User: The target is methyltransferase type 12 from Micromonosporaceae.

Target sequence: MTDDALRATARDLATRSLEAGDDTGWFEELYAAARDGRAVVPWADLAPFPGLVERARPGSGRAVVVGCGLGDDAEFLASLGWSVTAFDVSPTAVAAARERFPDSKVDYLAADLLDLPSVWSFDLVVEVFTVQVLTGGARERAIAAVAGLVASGGTLQVLARHREDDGDPGRMPWPLTRAEMASFAAHGLTAVTVEDYLDGEEPPVRRWYGEFTRPS

Starting binder: MRRRRYRVLREVDLGGGVTVTVYELRPRAVAVVVLDEDGFILYQAYRKNRPRDFPRIIDEARRRAR

Modelled complex:
């Protein structure tokens, strides 16, 4: 079985798990299949999101990864010098990240984005594909919560799936509109950019990149 | 979701089909990956892209993969 066939299997499992609201079910199924000799997980399917890799900058301040999943984005930011806190609502995801990276300095926590400590404040906030799993009022509250994590002089980087303002809202995970991407700025942030781009997938997937700062 | 291919900067055969590979991540980091003979991940880490450090990073990966 080729690496491409194994990647197709991994993506299919991940998609089904997200659609069922299970952040780590696809990971457990992949590892179960690998243990049984039915599949090999290519390392690149666990690698940090390419959009983040292209846009992250080195730093030495405090960073937070919102919805850290299995930890690869957080570990990548730590490799760039950041003091990283990484949280996910799924205790299973957090446990898996800790097991995958046992010597890491990243602070992995189980936490709910909609019920965070009010004292949390970070020089860099990274949100990759987490807000898009929510809709309606919950999404609006999540956007406010993410923006609220940004310290004075801090930066927010957001990566999400794209849809047109008048387009079909689709199914979970629900792509964000330009208006929703821009709405991070409604919470005391200044938009540096909100741009869409086509990624390198086949077929290509249209994504948003948003970058925002909180004035000092 | 199809991942990008990453350029290989260094690869070391550890014997028994086990390899350590250093992949370039953009712009300033590498992935260090140890695979066994069947392609299972024994170790994966992300480090600064500093070629002078690669011998140390590879040696660390060799030790940690066990």
């Amino acid at each position: 079985m080729t690496d491409d066939a194994l990647r197709a299997t991994a993506r299919d499992l991940a998609t089904r798990s997200l659609e069922a609201g299970d952040d780590t079910g696809w990971f457990e199924e992949l590892y179960a299949a690998a243990r049984d000799g039915r599949a090999v997980v290519p390392w690149a399917d666990l690698a940090p999101f390419p959009g983040l890799v292209e846009r992250a900058r080195p730093g030495s301040g405090r960073a937070v990864v919102v919805g850290c999943g299995l930890g690869d984005d957080a570990e990548f930011l730590a490799s760039l010098g950041w003091s990283v806190t990484a949280f996910d609502v799924s205790p299973t995801a957090v446990a898996a990240a800790r097991e995958r990276f046992p010597d890491s300095k990243v602070d992995y926590l189980a936490a709910d984005l909609l019920d965070l400590p009010s004292v949390w404040s970070f020089d860099l906030v990274v949100e990759v594909f987490t807000v898009q799993v929510l809709t309606g009022g919950a999404r609006e509250r999540a956007i406010a919560a993410v923006a609220g994590l940004v310290a004075s002089g801090g930066t927010l980087q957001v990566l999400a799936r794209h849809r047109e303002d008048d387009g079909d809202p689709g199914r979970m995970p629900w792509p964000l509109t330009r208006a929703e991407m821009a709405s991070f700025a409604a919470h005391g942030l200044t938009a540096v950019t909100v741009e869409d781009y086509l990624d390198g997938e086949e077929p290509p997937v249209r994504r948003w990149y948003g970058e925002f700062t909180r004035p000092s | 979701m199809r991942r990008r291919r990453y350029r290989v900067l260094r690869e070391v055969d550890l014997g028994g089909g086990v390899t350590v590979t250093v992949y370039e991540l953009r712009p300033r980091a590498v992935a260090v990956v140890v695979l066994d003979e069947d392609g299972f991940i024994l170790y994966q880490a992300y480090r600064k892209n500093r070629p002078r450090d690669f011998p140390r990073i590879i040696d660390e990966a060799r030790r940690r993969a066990r």

Model: Every structure and binding effect here is predicted by computer, not measured.

User: In the first trial, how does mutating the binder's glutamine 44 to arginine look for binding?

Model: Poor; predicted binding deteriorates. Gln44, on a strand, rests against the target's Trp43, but the variant has no reliable placement. A longer, positive side chain may fit badly near the target's Arg100. The starting design remains the template.

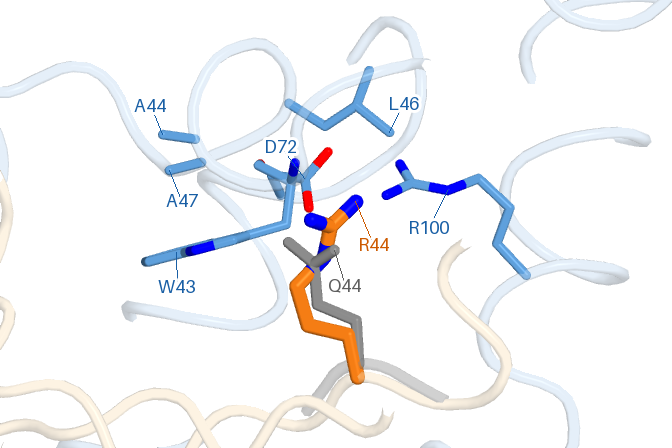
Glutamine 44 to arginine, overlaid on the earlier pose near the target's Trp43 and Arg100, with the old side chain gray, the new one orange and target residues blue. The close-ups each come from a single predicted structure, whose polar contacts are dashed; some don't hold up in repeat predictions, and the text doesn't count them.

User: Does alanine 31 to leucine make the association less stable?

Model: Yes, it is predicted to become less stable. The small strand residue Ala31 touches the target's Trp43, and with leucine the binding mode becomes uncertain. There may be too little room for the extra bulk.

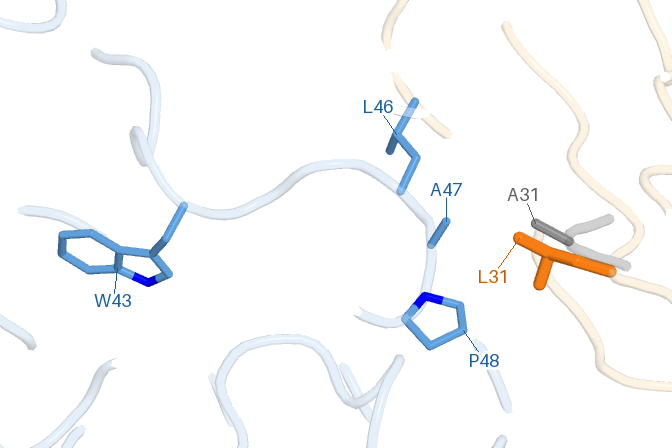
Alanine 31 to leucine, near the target's Trp43 and Leu46.

User: In the model, does lysine 48 to aspartate tighten or loosen the complex?

Model: It loosens the modelled complex. Lys48, on a strand, only grazes the target's Ser79 and Leu80, yet the variant finds no convincing position. Such faint contacts don't explain the loss.

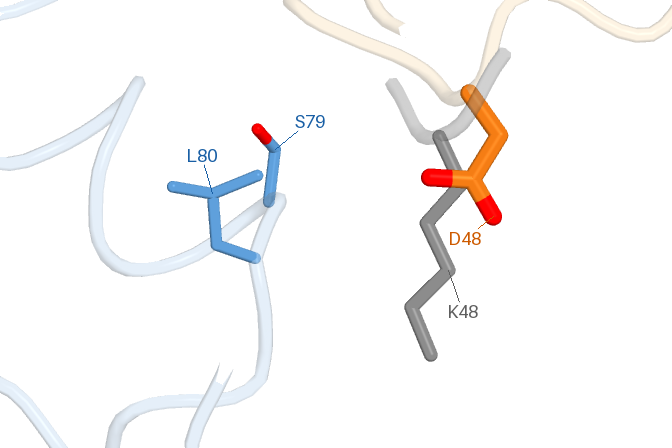
Lysine 48 to aspartate, beside the target's Ser79 and Leu80.

User: I need a binder at least as good as the template. Does tyrosine 6 to phenylalanine clear that bar?

Model: No, it is predicted to fall short. The loop residue Tyr6 lies against the target's Trp43, while the variant cannot be placed with confidence. Phenylalanine keeps the ring, which suggests that the hydroxyl matters.

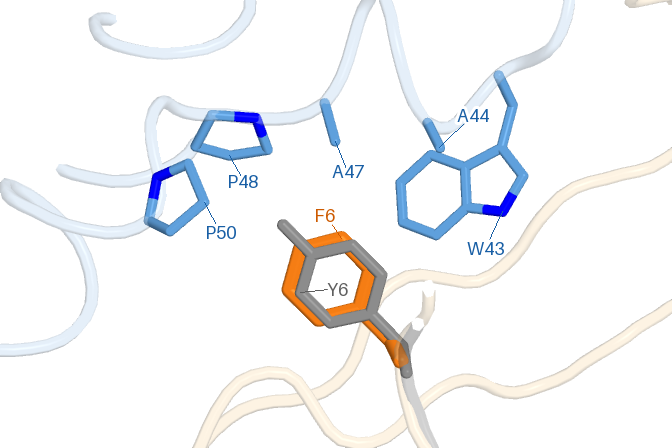
Tyrosine 6 to phenylalanine, near the target's Trp43, Pro48 and Pro50.

User: With isoleucine 41 to glutamate, does the binder still hold onto the target as well?

Model: No, it is expected to hold on less well. Ile41, in a loop, makes a hydrophobic contact with the target's Trp43, and glutamate leaves the pose in doubt. A charge probably suits this greasy patch poorly.

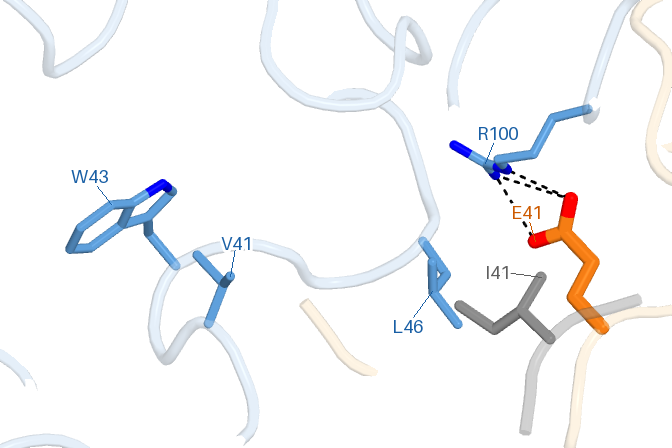
Isoleucine 41 to glutamate, near the target's Trp43 and Leu46.

User: How does tyrosine 23 to glutamate look for binding?

Model: Promising: predicted binding improves. Tyr23, on a strand, leans on the target's Trp43, whereas Glu23 makes no lasting contact. The whole binder shifts, and its Tyr6, Ala31 and Val33 also leave Trp43. In exchange, its Met1 and Arg3 meet the target's Leu46, and its Arg4 forms a backbone-to-backbone hydrogen bond with the target's Asp45. The gain seems to come from this rearrangement. This variant becomes the template.

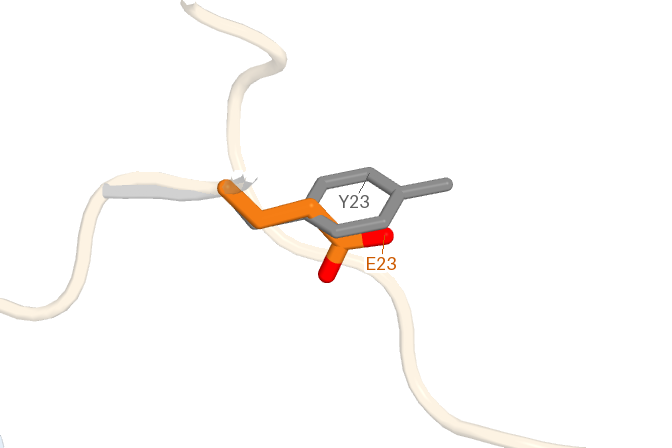
Tyrosine 23 to glutamate, with the old binder overlaid on the new pose and no target residue close enough to draw.

User: Does alanine 29 to valine destabilize the association?

Model: Yes, it becomes far less stable in the prediction. Both side chains reach the target's Phe76 from a strand. The binder's Arg26 and Gln44 gain hydrogen bonds, but its Tyr6 loses the target's Pro50 and Val53, and its Arg28 loses the target's Pro58. Branched valine may wedge a snug interface apart.

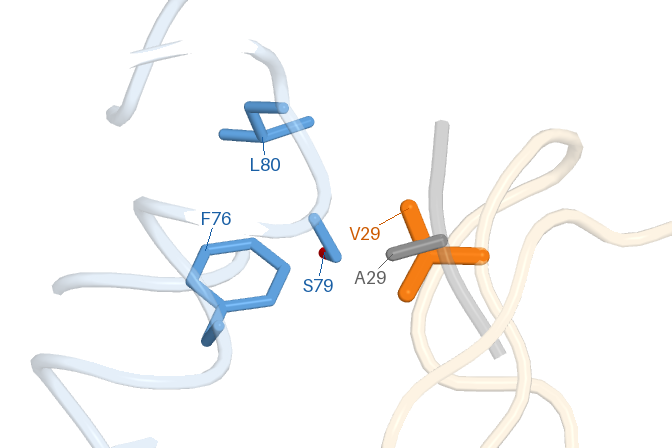
Alanine 29 to valine, near the target's Phe76, Ser79 and Leu80.

User: Does arginine 4 to isoleucine tighten or loosen the modelled complex?

Model: It loosens it in the model. From its loop, Arg4 forms salt bridges with the target's Asp45 and Glu201, besides the backbone bond to Asp45. Isoleucine still touches the target's Asp45 and Pro50 but loses those polar links, the likely cause. Elsewhere, the binder's Arg26 gains a hydrogen bond, while its Tyr46 slips off the target's Phe76.

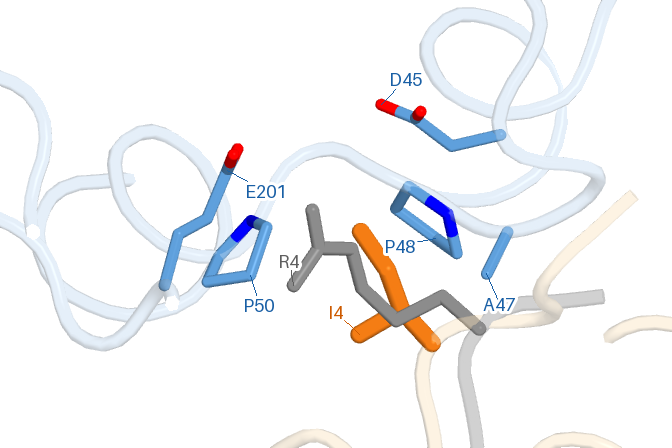
Arginine 4 to isoleucine, near the target's Asp45, Pro50 and Glu201.

User: Is arginine 26 to threonine at least as good as the template?

Model: Yes, the prediction roughly matches it. Arg26, on a strand, merely brushes the target's Val53, Glu54 and Phe76. Threonine settles against Phe76, but the binder's Tyr6 loses the target's Pro50, so the changes may cancel. The template stays.

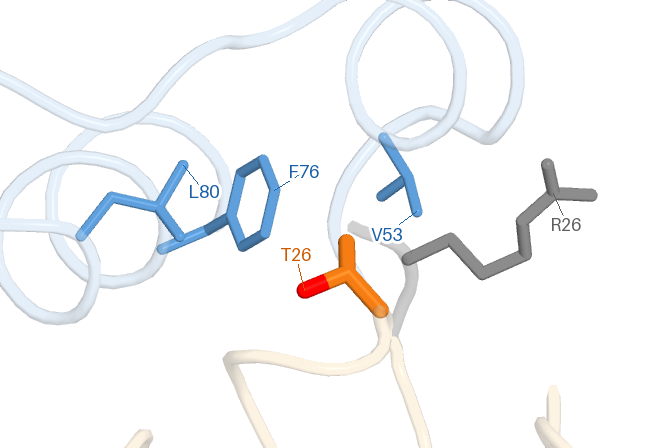
Arginine 26 to threonine, near the target's Val53 and Phe76.

User: Does the lysine 48 to proline variant hold on as well as before?

Model: Yes, about as well, by prediction. Lysine skims the target's Ser79, Leu80 and Gly81, and proline only Ser79, so little contact is at stake. The mutation is not kept.

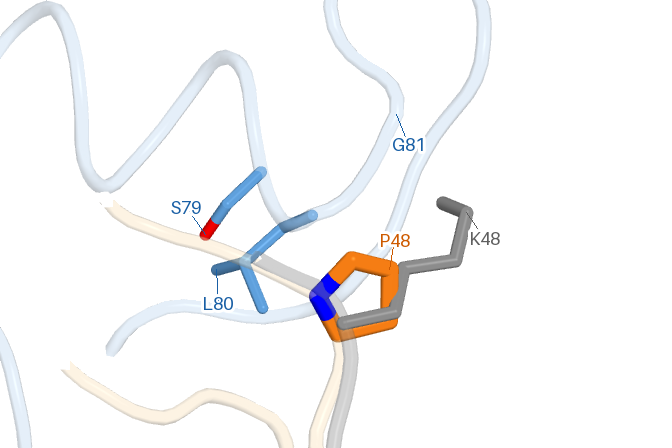
Lysine 48 to proline, beside the target's Ser79, Leu80 and Gly81.

User: How does tyrosine 46 to isoleucine look?

Model: Very poor; predicted binding deteriorates sharply. The strand residue Tyr46 nestles among the target's Pro48, Asp72, Glu75, Phe76 and Phe101, and hydrogen-bonds to Asp72. The variant has no dependable pose, presumably because isoleucine offers neither the broad ring nor the hydroxyl.

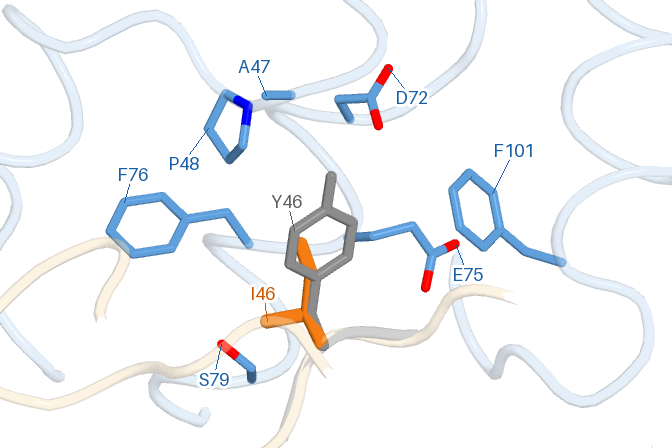
Tyrosine 46 to isoleucine, overlaid on the earlier pose among the target's Pro48, Asp72, Glu75, Phe76 and Phe101.

User: Does leucine 35 to glutamate make the association less stable?

Model: No, computed stability is about the same. Neither side chain at this strand position keeps contact with the target. The binder's Arg64 gains contact with the target's Asp103, while its Tyr6 loses the target's Pro50 and Val53. The template is unchanged.

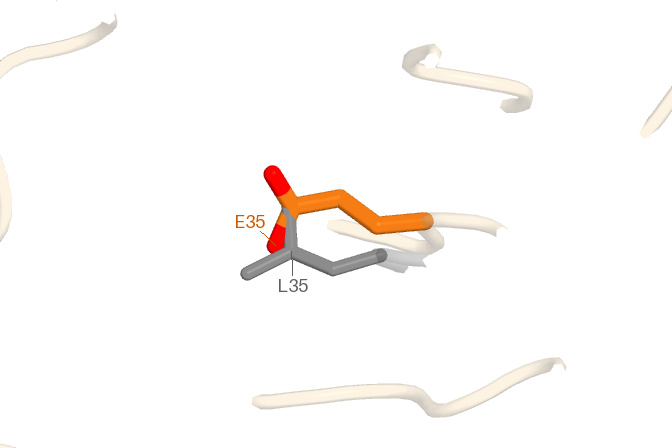
Leucine 35 to glutamate, with no target residue close enough to draw.

User: In the model, does arginine 26 to glutamine tighten or loosen the complex?

Model: It tightens the modelled complex greatly. Where arginine makes only glancing contact, Gln26 lies against the target's Phe76 and hydrogen-bonds to the target's backbone at Val53 and Ala56. Threonine also reaches Phe76 without an overall gain, so the hydrogen bonds probably make the difference. This becomes the template.

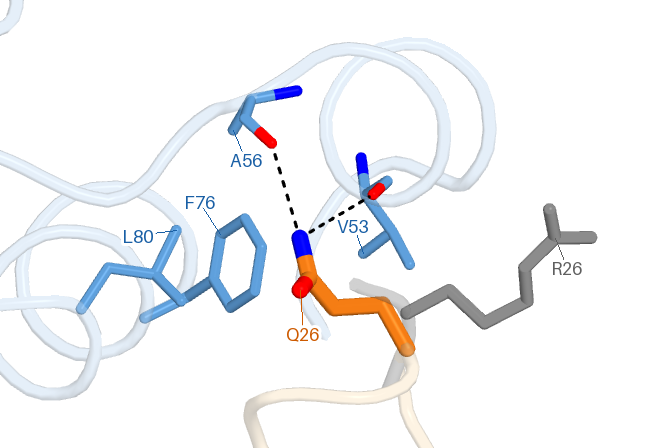
Arginine 26 to glutamine, near the target's Val53, Ala56 and Phe76.

User: Does lysine 48 to phenylalanine meet the template's standard?

Model: No, its predicted binding falls short. Lysine grazes the target's Ser79 and Gly81, and the ring only Ser79. As with aspartate, the contacts leave the decline unexplained.

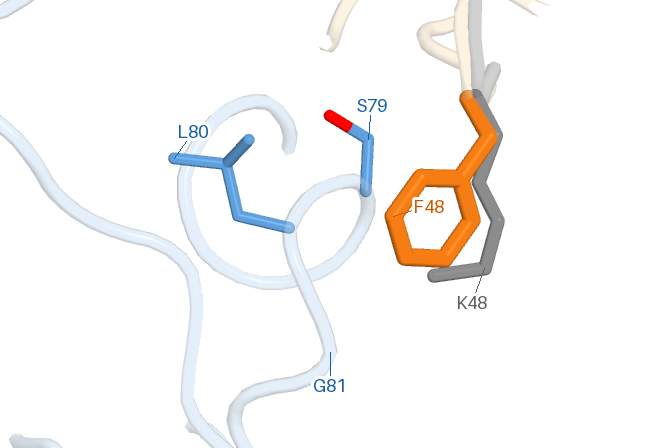
Lysine 48 to phenylalanine, beside the target's Ser79 and Gly81.

User: With arginine 3 to glutamine, does the binder hold on as well?

Model: No, its predicted hold is weaker. Arg3, in a loop, rests on the target's Leu46, while glutamine makes no stable contact. The binder's Met1 also leaves Leu46, its Arg4 loses the backbone bond to the target's Asp45, and its Leu25 loses the target's Pro48. Arginine's long side chain may steady this end of the binder.

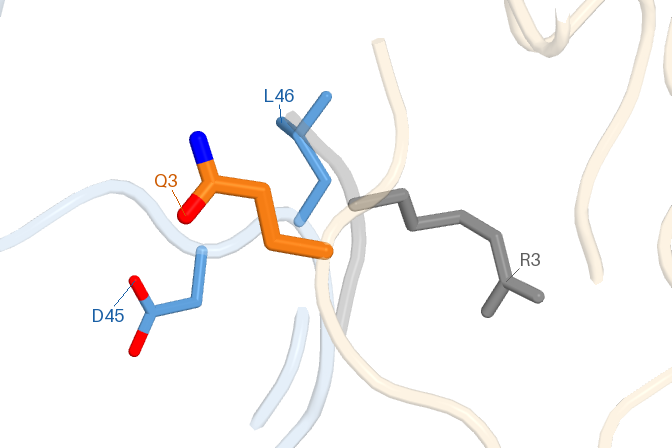
Arginine 3 to glutamine, near the target's Asp45 and Leu46.

User: Which design is best overall, and what does this target want?

Model: The best carries tyrosine 23 to glutamate and arginine 26 to glutamine. It is predicted to bind far better than the start, with a confidently modelled interface.

Final binder: MRRRRYRVLREVDLGGGVTVTVEELQPRAVAVVVLDEDGFILYQAYRKNRPRDFPRIIDEARRRAR

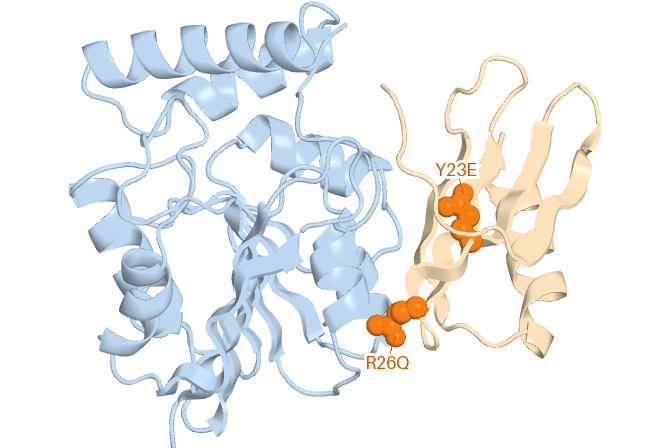
The whole final complex, with the target pale blue, the binder pale orange and side chains that differ from the start as orange spheres.

The predictions favor a binder built around the target's Phe76: Tyr46 supplying a ring and a hydrogen bond to the target's Asp72, a small Ala29, hydrophobic Leu25, and Gln26 with an amide that reaches the target's backbone. They also favor a long Arg3 against the target's Leu46, a positive Arg4 between the target's Asp45 and Glu201, and Glu23, with which the binder moves off the target's Trp43.

The binder's Tyr6, Ile41 and Gln44 look worth keeping, though they are varied only in the starting pose. In the final model, Tyr6 and Gln44 hydrogen-bond to the target's backbone, and Ile41 meets the target's Leu46.

The predictions disfavor extra bulk at binder position 29, replacing Tyr46 or Arg4 with isoleucine, shortening Arg3 to glutamine, and phenylalanine at 48. In the starting pose, they also disfavor leucine at 31, glutamate at 41, arginine at 44 and aspartate at 48.